Reshaping a minibinder for a Paraburkholderia immunity protein

The target is an immunity 8 family protein from Paraburkholderia, or possibly one domain of it. Its binding site spans several strands, their neighbouring loops and a little helix, mixing acidic residues with hydrophobic patches.

Target sequence: MRAELKSVDSPDVDFETYWPEDEAFFSFPIALRIGPEGSNTSDIFQMTVCTPGWLSKQNAGKTAVLGENLLIVFSYNWPTIHSYLENRINRMMAEDWPALALKLSRFARWEFENYKIYVKSTPNGQPYVNGHLNIAP

Starting minibinder, 78 residues: NRALIDEAFRFIAERYEERGNVPPEKAEFYFRLQYRKLKRNGLSDEELERFFFRVRDFYRENGFDESAEALERFWRER

This is the structural model for those sequences.
Amino acid sequence: MRAELKSVDSPDVDFETYWPEDEAFFSFPIALRIGPEGSNTSDIFQMTVCTPGWLSKQNAGKTAVLGENLLIVFSYNWPTIHSYLENRINRMMAEDWPALALKLSRFARWEFENYKIYVKSTPNGQPYVNGHLNIAP
Amino acid sequence: NRALIDEAFRFIAERYEERGNVPPEKAEFYFRLQYRKLKRNGLSDEELERFFFRVRDFYRENGFDESAEALERFWRER
């Protein structure tokens, strides 16, 4: 099974119009939609795109920060950043989706990381803890 | 535009079906992704408000009160 980057979005920026005032000093979250190649299914993986300058200022006075789920960039060029992510992600392979998502979670926070992934293979397959969902038409 | 709202709502509801419950900060993150997508597609303020109420009502009807409160706070401060 091969991974495929389906799309990239952000809750904070619109990539068609966004330009940082300072290309050496910015940060924004991204949502990566990643799923199996040849499928239209995807899970959300989250990263923070930031510059070293932003990271340094944000953490002033701290001894250290673990670099979890960060994409550190040295200037702003969205097409280049997107191509980097696409090339890195689309080369990844594993036996099945849970194994592939685990590999992906090494650099992007998988939306189900604290969820028992084996629930999908349990006899009842039920992920909710609060009973059934009410979904109005 | 109704089809776009339905698709955005399905995206959110699917996360609850798969996870059971979603932490309030992730609930806000998912809503903001869809809100920005709908706004980018030219939905009116009234259509965006309809989407907000649909998601909030989904949360309240299913007992996801922390998610509803986070969403309501975002809506007031937007």

Every structure and outcome here is computed, and none has been measured experimentally.

At the start, the binder's second helix lays Phe29 and Leu33 against target Pro11 and Ala31, while its Arg32, Arg36 and Arg40 reach the target stretch from Asp9 to Val13. Binder Arg15, on the first helix, forms a salt bridge with target Glu111. Each design below is made from the running best and compared with it.

What does N62D do in the third helix?

Prediction: Binding is about the same. Neither asparagine nor aspartate makes steady contact with the target here, and the starting design remains the running best.

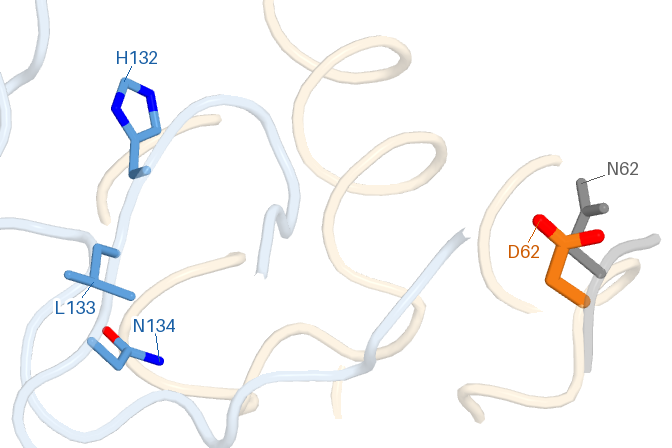
N62D near target His132, Leu133 and Asn134, with the old side chain gray, the new one orange and target residues blue. Only one of the repeated predictions is pictured each time, with dashes for its possible hydrogen bonds; a bond that most other predictions lack is treated as absent in the text.

What happens with R15Y and R19I together?

Prediction: The design is expected to bind far more weakly and is dropped. Binder Arg15 pairs with target Glu111, and binder Arg19, in the following loop, rests against target Phe112. Their uncharged replacements yield no reliable bound structure, so blaming the lost charge is only an inference.

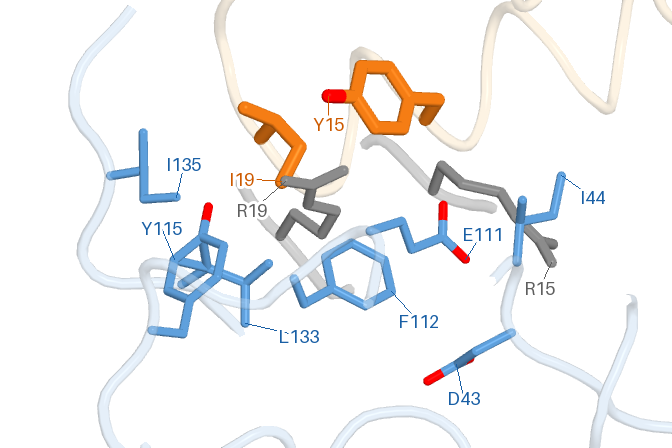
R15Y and R19I, with target residues including Ile44, Glu111 and Phe112.

How does E18R, a charge reversal in the first helix, fare?

Prediction: It binds more tightly in the model and becomes the running best. Binder Glu18 only grazes target Pro127. As the binder shifts, Arg18 forms a salt bridge with target Asp43, lies against Phe112 and makes a backbone hydrogen bond to Tyr115. A positive charge probably suits this acidic spot better.

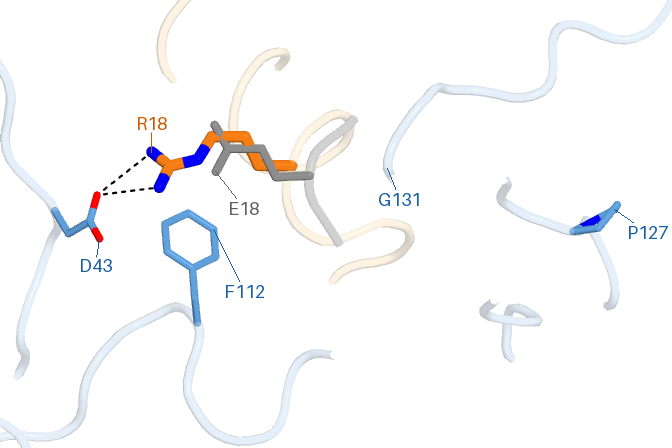
E18R with target Asp43, Phe112, Pro127 and Gly131.

What about R15S, R19Q and E66L?

Prediction: Weaker binding is expected, so none is kept. Binder Ser15 loses the salt bridge to target Glu111. In the shifted complex, binder Gln19 still reaches target Glu111 and Phe112 but loses Tyr115, and position 66 stays off the interface. The missing bridge is a plausible cause, though it is not tested alone.

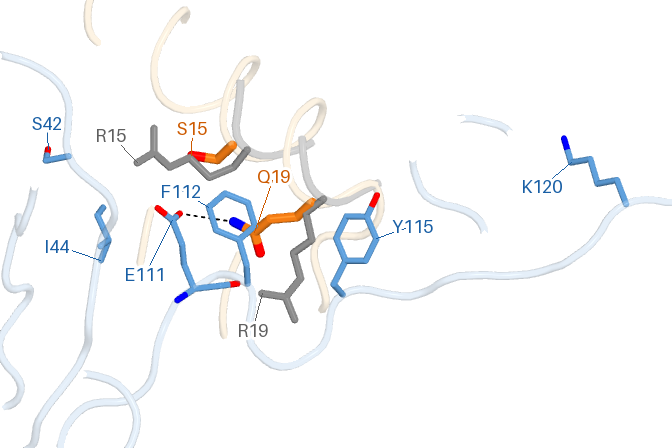
R15S and R19Q among target residues including Glu111, Phe112 and Tyr115.

What if R18E is paired with N41L?

Prediction: This pair is modelled to bind more weakly and is set aside. Returning to glutamate costs binder position 18 its contacts with target Asp43, Phe112 and Tyr115. Binder position 41 has no lasting contact either way, which points to the charge reversal.

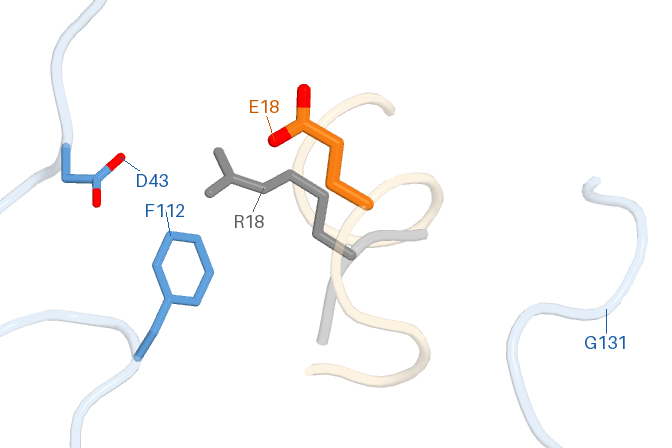
R18E with target Asp43, Phe112 and Gly131.

And R18E with N21A?

Prediction: Again the design is predicted to bind more weakly, so Arg18 stays. The same contacts vanish, and binder Arg19 loses its hydrogen bond to the backbone of target Glu111. Binder loop position 21 remains unengaged, leaving the shared R18E mutation as the likely cause.

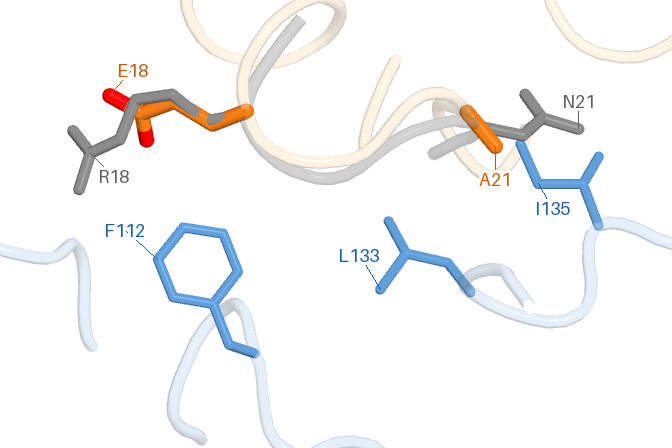
R18E and N21A near target Phe112, Leu133 and Ile135, with the old binder overlaid on the new pose.

What comes of R19K and N62H?

Prediction: Computed binding hardly changes, and neither mutation is adopted. Binder Lys19 reproduces arginine's contacts with target Glu111, Phe112 and Tyr115, as another long, positive side chain might. Binder position 62 gives up only a glancing touch on target Leu133.

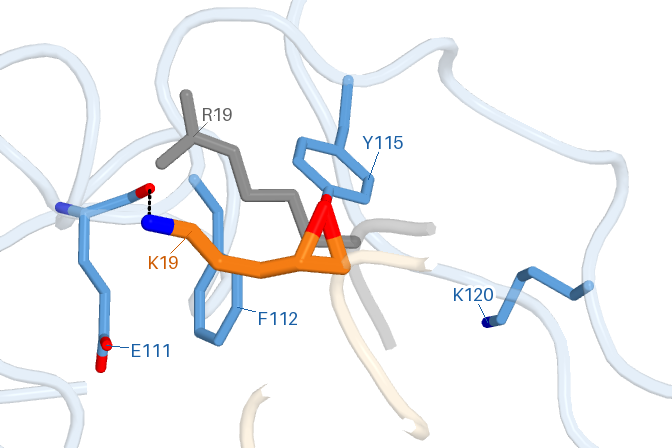
R19K with target Glu111, Phe112, Tyr115 and Lys120.

How does L33V affect the second helix?

Prediction: The design is expected to bind more weakly, so leucine stays. Binder Leu33 nestles against target Asp9, Ser10, Pro11 and Ala31, whereas the shorter valine loses Ser10 and Ala31. The binder shifts and picks up contacts with target Ile135 and Asp9, which apparently do not compensate.

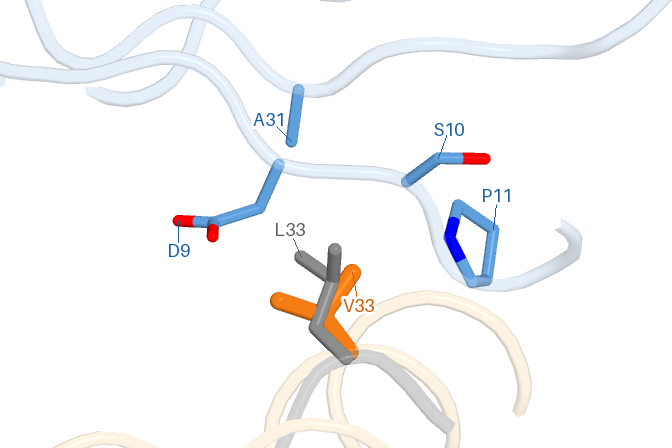
L33V with target Asp9, Ser10, Pro11 and Ala31.

What do R19G and Y30F do together?

Prediction: They are modelled to bind more tightly, and both enter the running best. Binder Gly19 surrenders arginine's hydrogen bonds and only brushes target Phe112 and Tyr115. Binder Phe30, lacking tyrosine's hydroxyl, trades a hydrogen bond to target Glu111 for packing against Ile44. Binder Arg15 also meets that isoleucine, and binder Lys26 bonds to the backbone of target Glu111. These gains may outweigh the losses, but neither mutation can be credited alone.

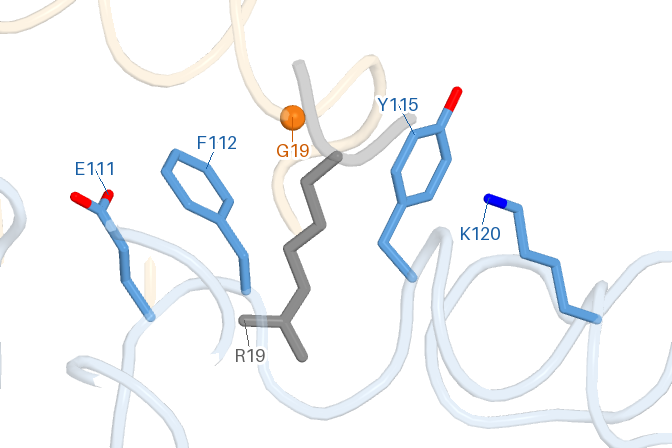
R19G with target Glu111, Phe112, Tyr115 and Lys120.

Where do N21A, V22H and E25D lead?

Prediction: Binding comes out much the same, and the running best stands. In the binder's loop, Ala21 meets target Tyr118 and His22 skims it, while Asp25 on the second helix gains a salt bridge to target Arg109. The contacts do not explain why these additions bring no benefit.

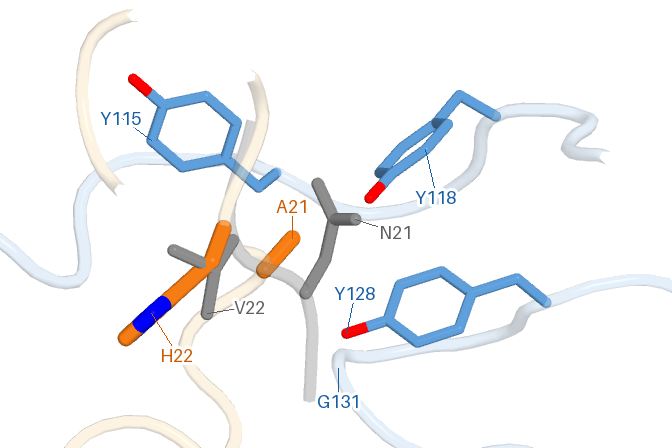
N21A and V22H near target Tyr115, Tyr118 and Tyr128, with the old binder overlaid on the new pose.

What is the effect of F29R with L33Q?

Prediction: Far weaker binding is expected, and the pair is discarded. Binder Phe29 and Leu33 both cover target Pro11 and Ala31, with Phe29 also meeting Gln46. The variant cannot be placed confidently. Charged and polar side chains probably suit this largely nonpolar patch poorly.

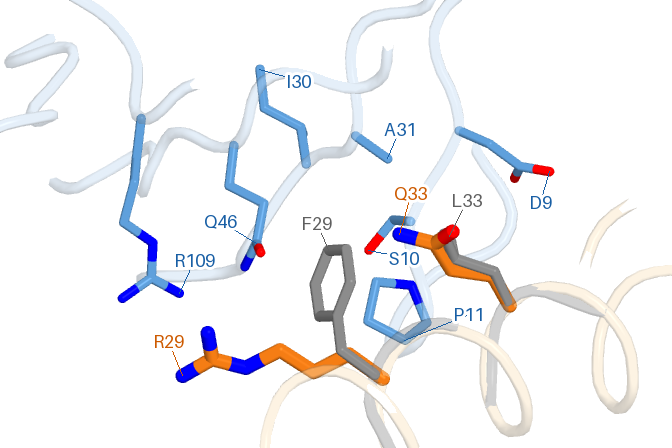
F29R and L33Q overlaid on the earlier pose, near target residues including Pro11, Ala31 and Gln46.

What about A13V and Y35L, in the first and second helices?

Prediction: This design is predicted to bind more tightly and takes over as the running best. Neither position steadily touches the target before or after, so contacts do not explain the gain. Altered packing within the binder is one possibility.

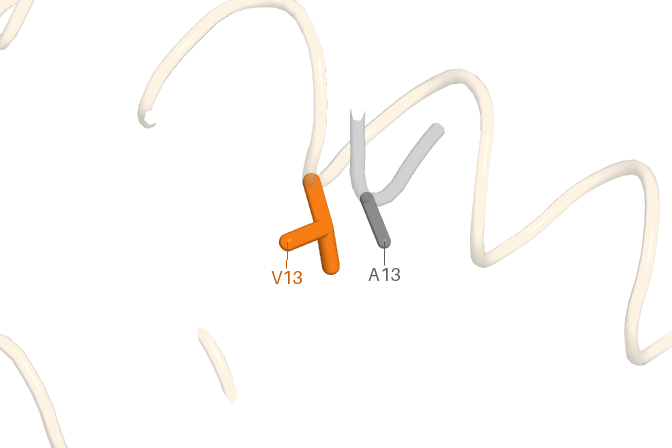
A13V, with no target residue close enough to draw.

How do P23F, R36V and G63I fare?

Prediction: The modelled design binds far more weakly and is not kept. Binder Arg36 runs along target Pro11 to Asp14, hydrogen bonding to the Asp12 backbone and pairing with Asp14. Valine retains only Pro11. Binder Arg40 also loses its bridge to target Asp9, though binder Lys37 gains one. The mutated loop positions hardly reach the target, making R36V the leading suspect, without proof.

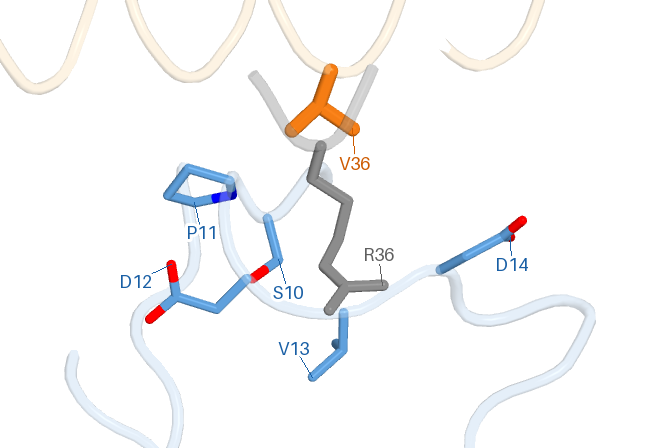
R36V beside target Ser10 through Asp14.

What happens with V22H, K26V and F30H?

Prediction: Tighter binding is expected, and all three join the running best. Where binder Val22 only grazes target Tyr115, His22 lies against Glu111 and Phe112 and bonds to the Glu111 backbone. Binder Val26 packs against target Arg109 and Glu111, removing a lysine charge that may repel Arg109. Binder His30 gives up target Ile44, as does Arg15, but hydrogen bonds to Glu111. The combination seems to fit this mixed-charge loop better, though individual contributions are unknown.

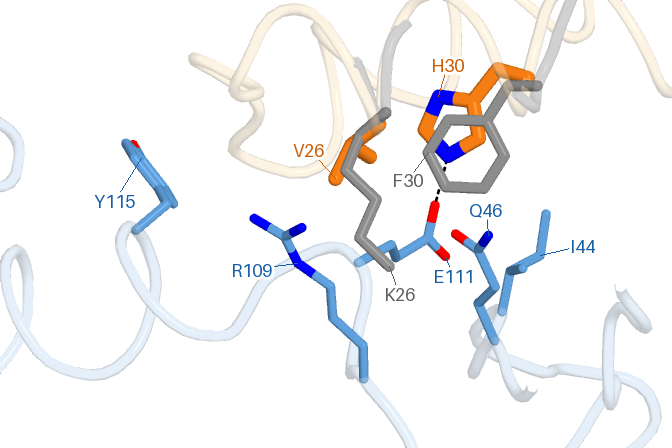
K26V and F30H with target residues including Ile44, Arg109 and Glu111.

What do N21A, E25D and D45E change?

Prediction: Modelled binding is essentially unchanged, so none is carried forward. Binder Asp25 keeps the salt bridge that Glu25 now makes with target Arg109, suggesting either acid serves. Binder Ala21 meets target Tyr128, and position 45 stays out of contact.

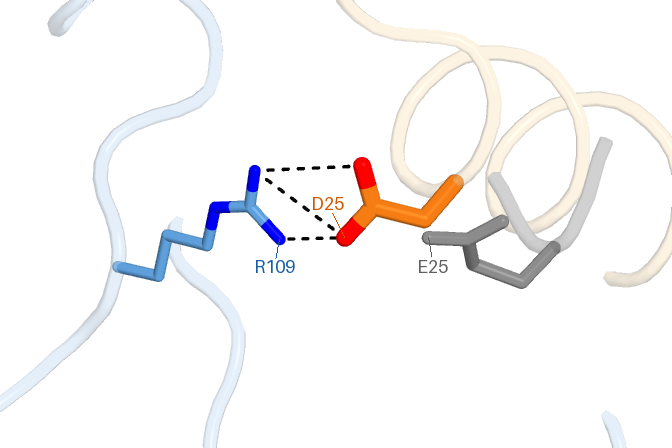
E25D beside target Arg109.

What if L33K and R36K are combined?

Prediction: The design is expected to bind far more weakly and is dropped. Binder Lys33 gains a salt bridge to target Asp9 but loses Ser10 and brings its charge near the target's own Arg33. Binder Lys36 bonds to the target backbone yet loses the Asp14 bridge, and binder Arg40 loses its bridge to target Asp9. Repulsion and broken pairings probably outweigh the new bonds.

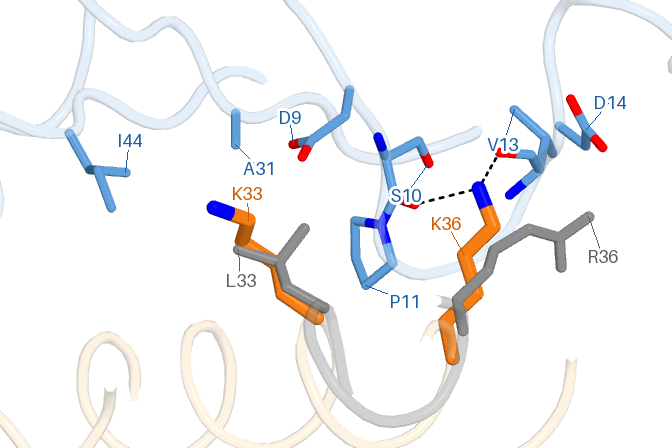
L33K and R36K with target residues including Asp9, Pro11, Asp14 and Ala31.

How does R18L fare?

Prediction: Leucine is modelled to bind more weakly, so arginine stays. Binder Leu18 still rests on target Phe112 but loses the salt bridge to Asp43 and a hydrogen bond to the Ser42 backbone. Packing alone appears unable to replace those polar contacts.

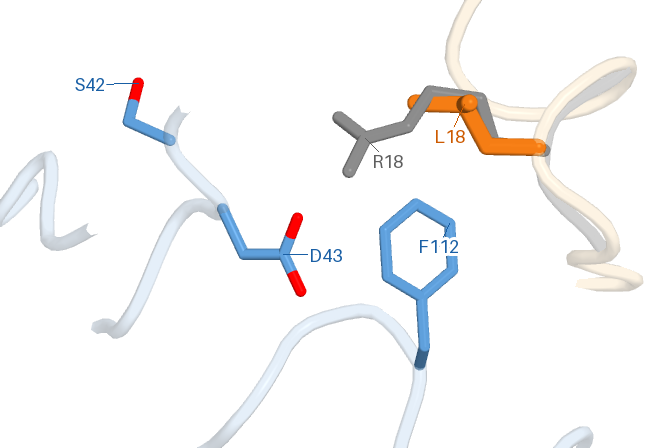
R18L with target Ser42, Asp43 and Phe112.

The overall best design carries A13V, E18R, R19G, V22H, K26V, Y30H and Y35L. It is predicted to bind far more tightly than the start, with a confidently modelled interface.

Final sequence: NRALIDEAFRFIVERYERGGNHPPEVAEFHFRLQLRKLKRNGLSDEELERFFFRVRDFYRENGFDESAEALERFWRER

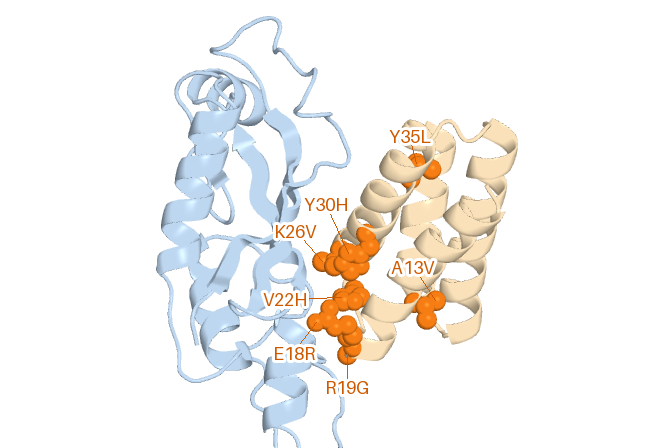
The final complex, with the target pale blue, the binder pale orange and side chains that differ from the start as orange spheres.

For this target, the predictions favor a hydrophobic centre flanked by arginines. Binder Phe29 and Leu33 cover target Pro11 and Ala31. On one side, binder Arg15 and Arg18 pair with target Glu111 and Asp43. On the other, binder Arg32, Arg36 and Arg40 engage target Asp9, Asp12 and Asp14. Around target Arg109 and Glu111, the favored combination is hydrogen-bonding histidines at binder positions 22 and 30 with an uncharged valine at 26. Binder position 19 needs no long side chain, and Val13 with Leu35 helps without steady target contact.

The predictions argue against an acidic or purely hydrophobic residue at binder position 18, and against shortening Leu33. With less certainty, because the mutations come in groups, they also disfavor polar or charged residues at 29 and 33, and replacing Arg15 or Arg36.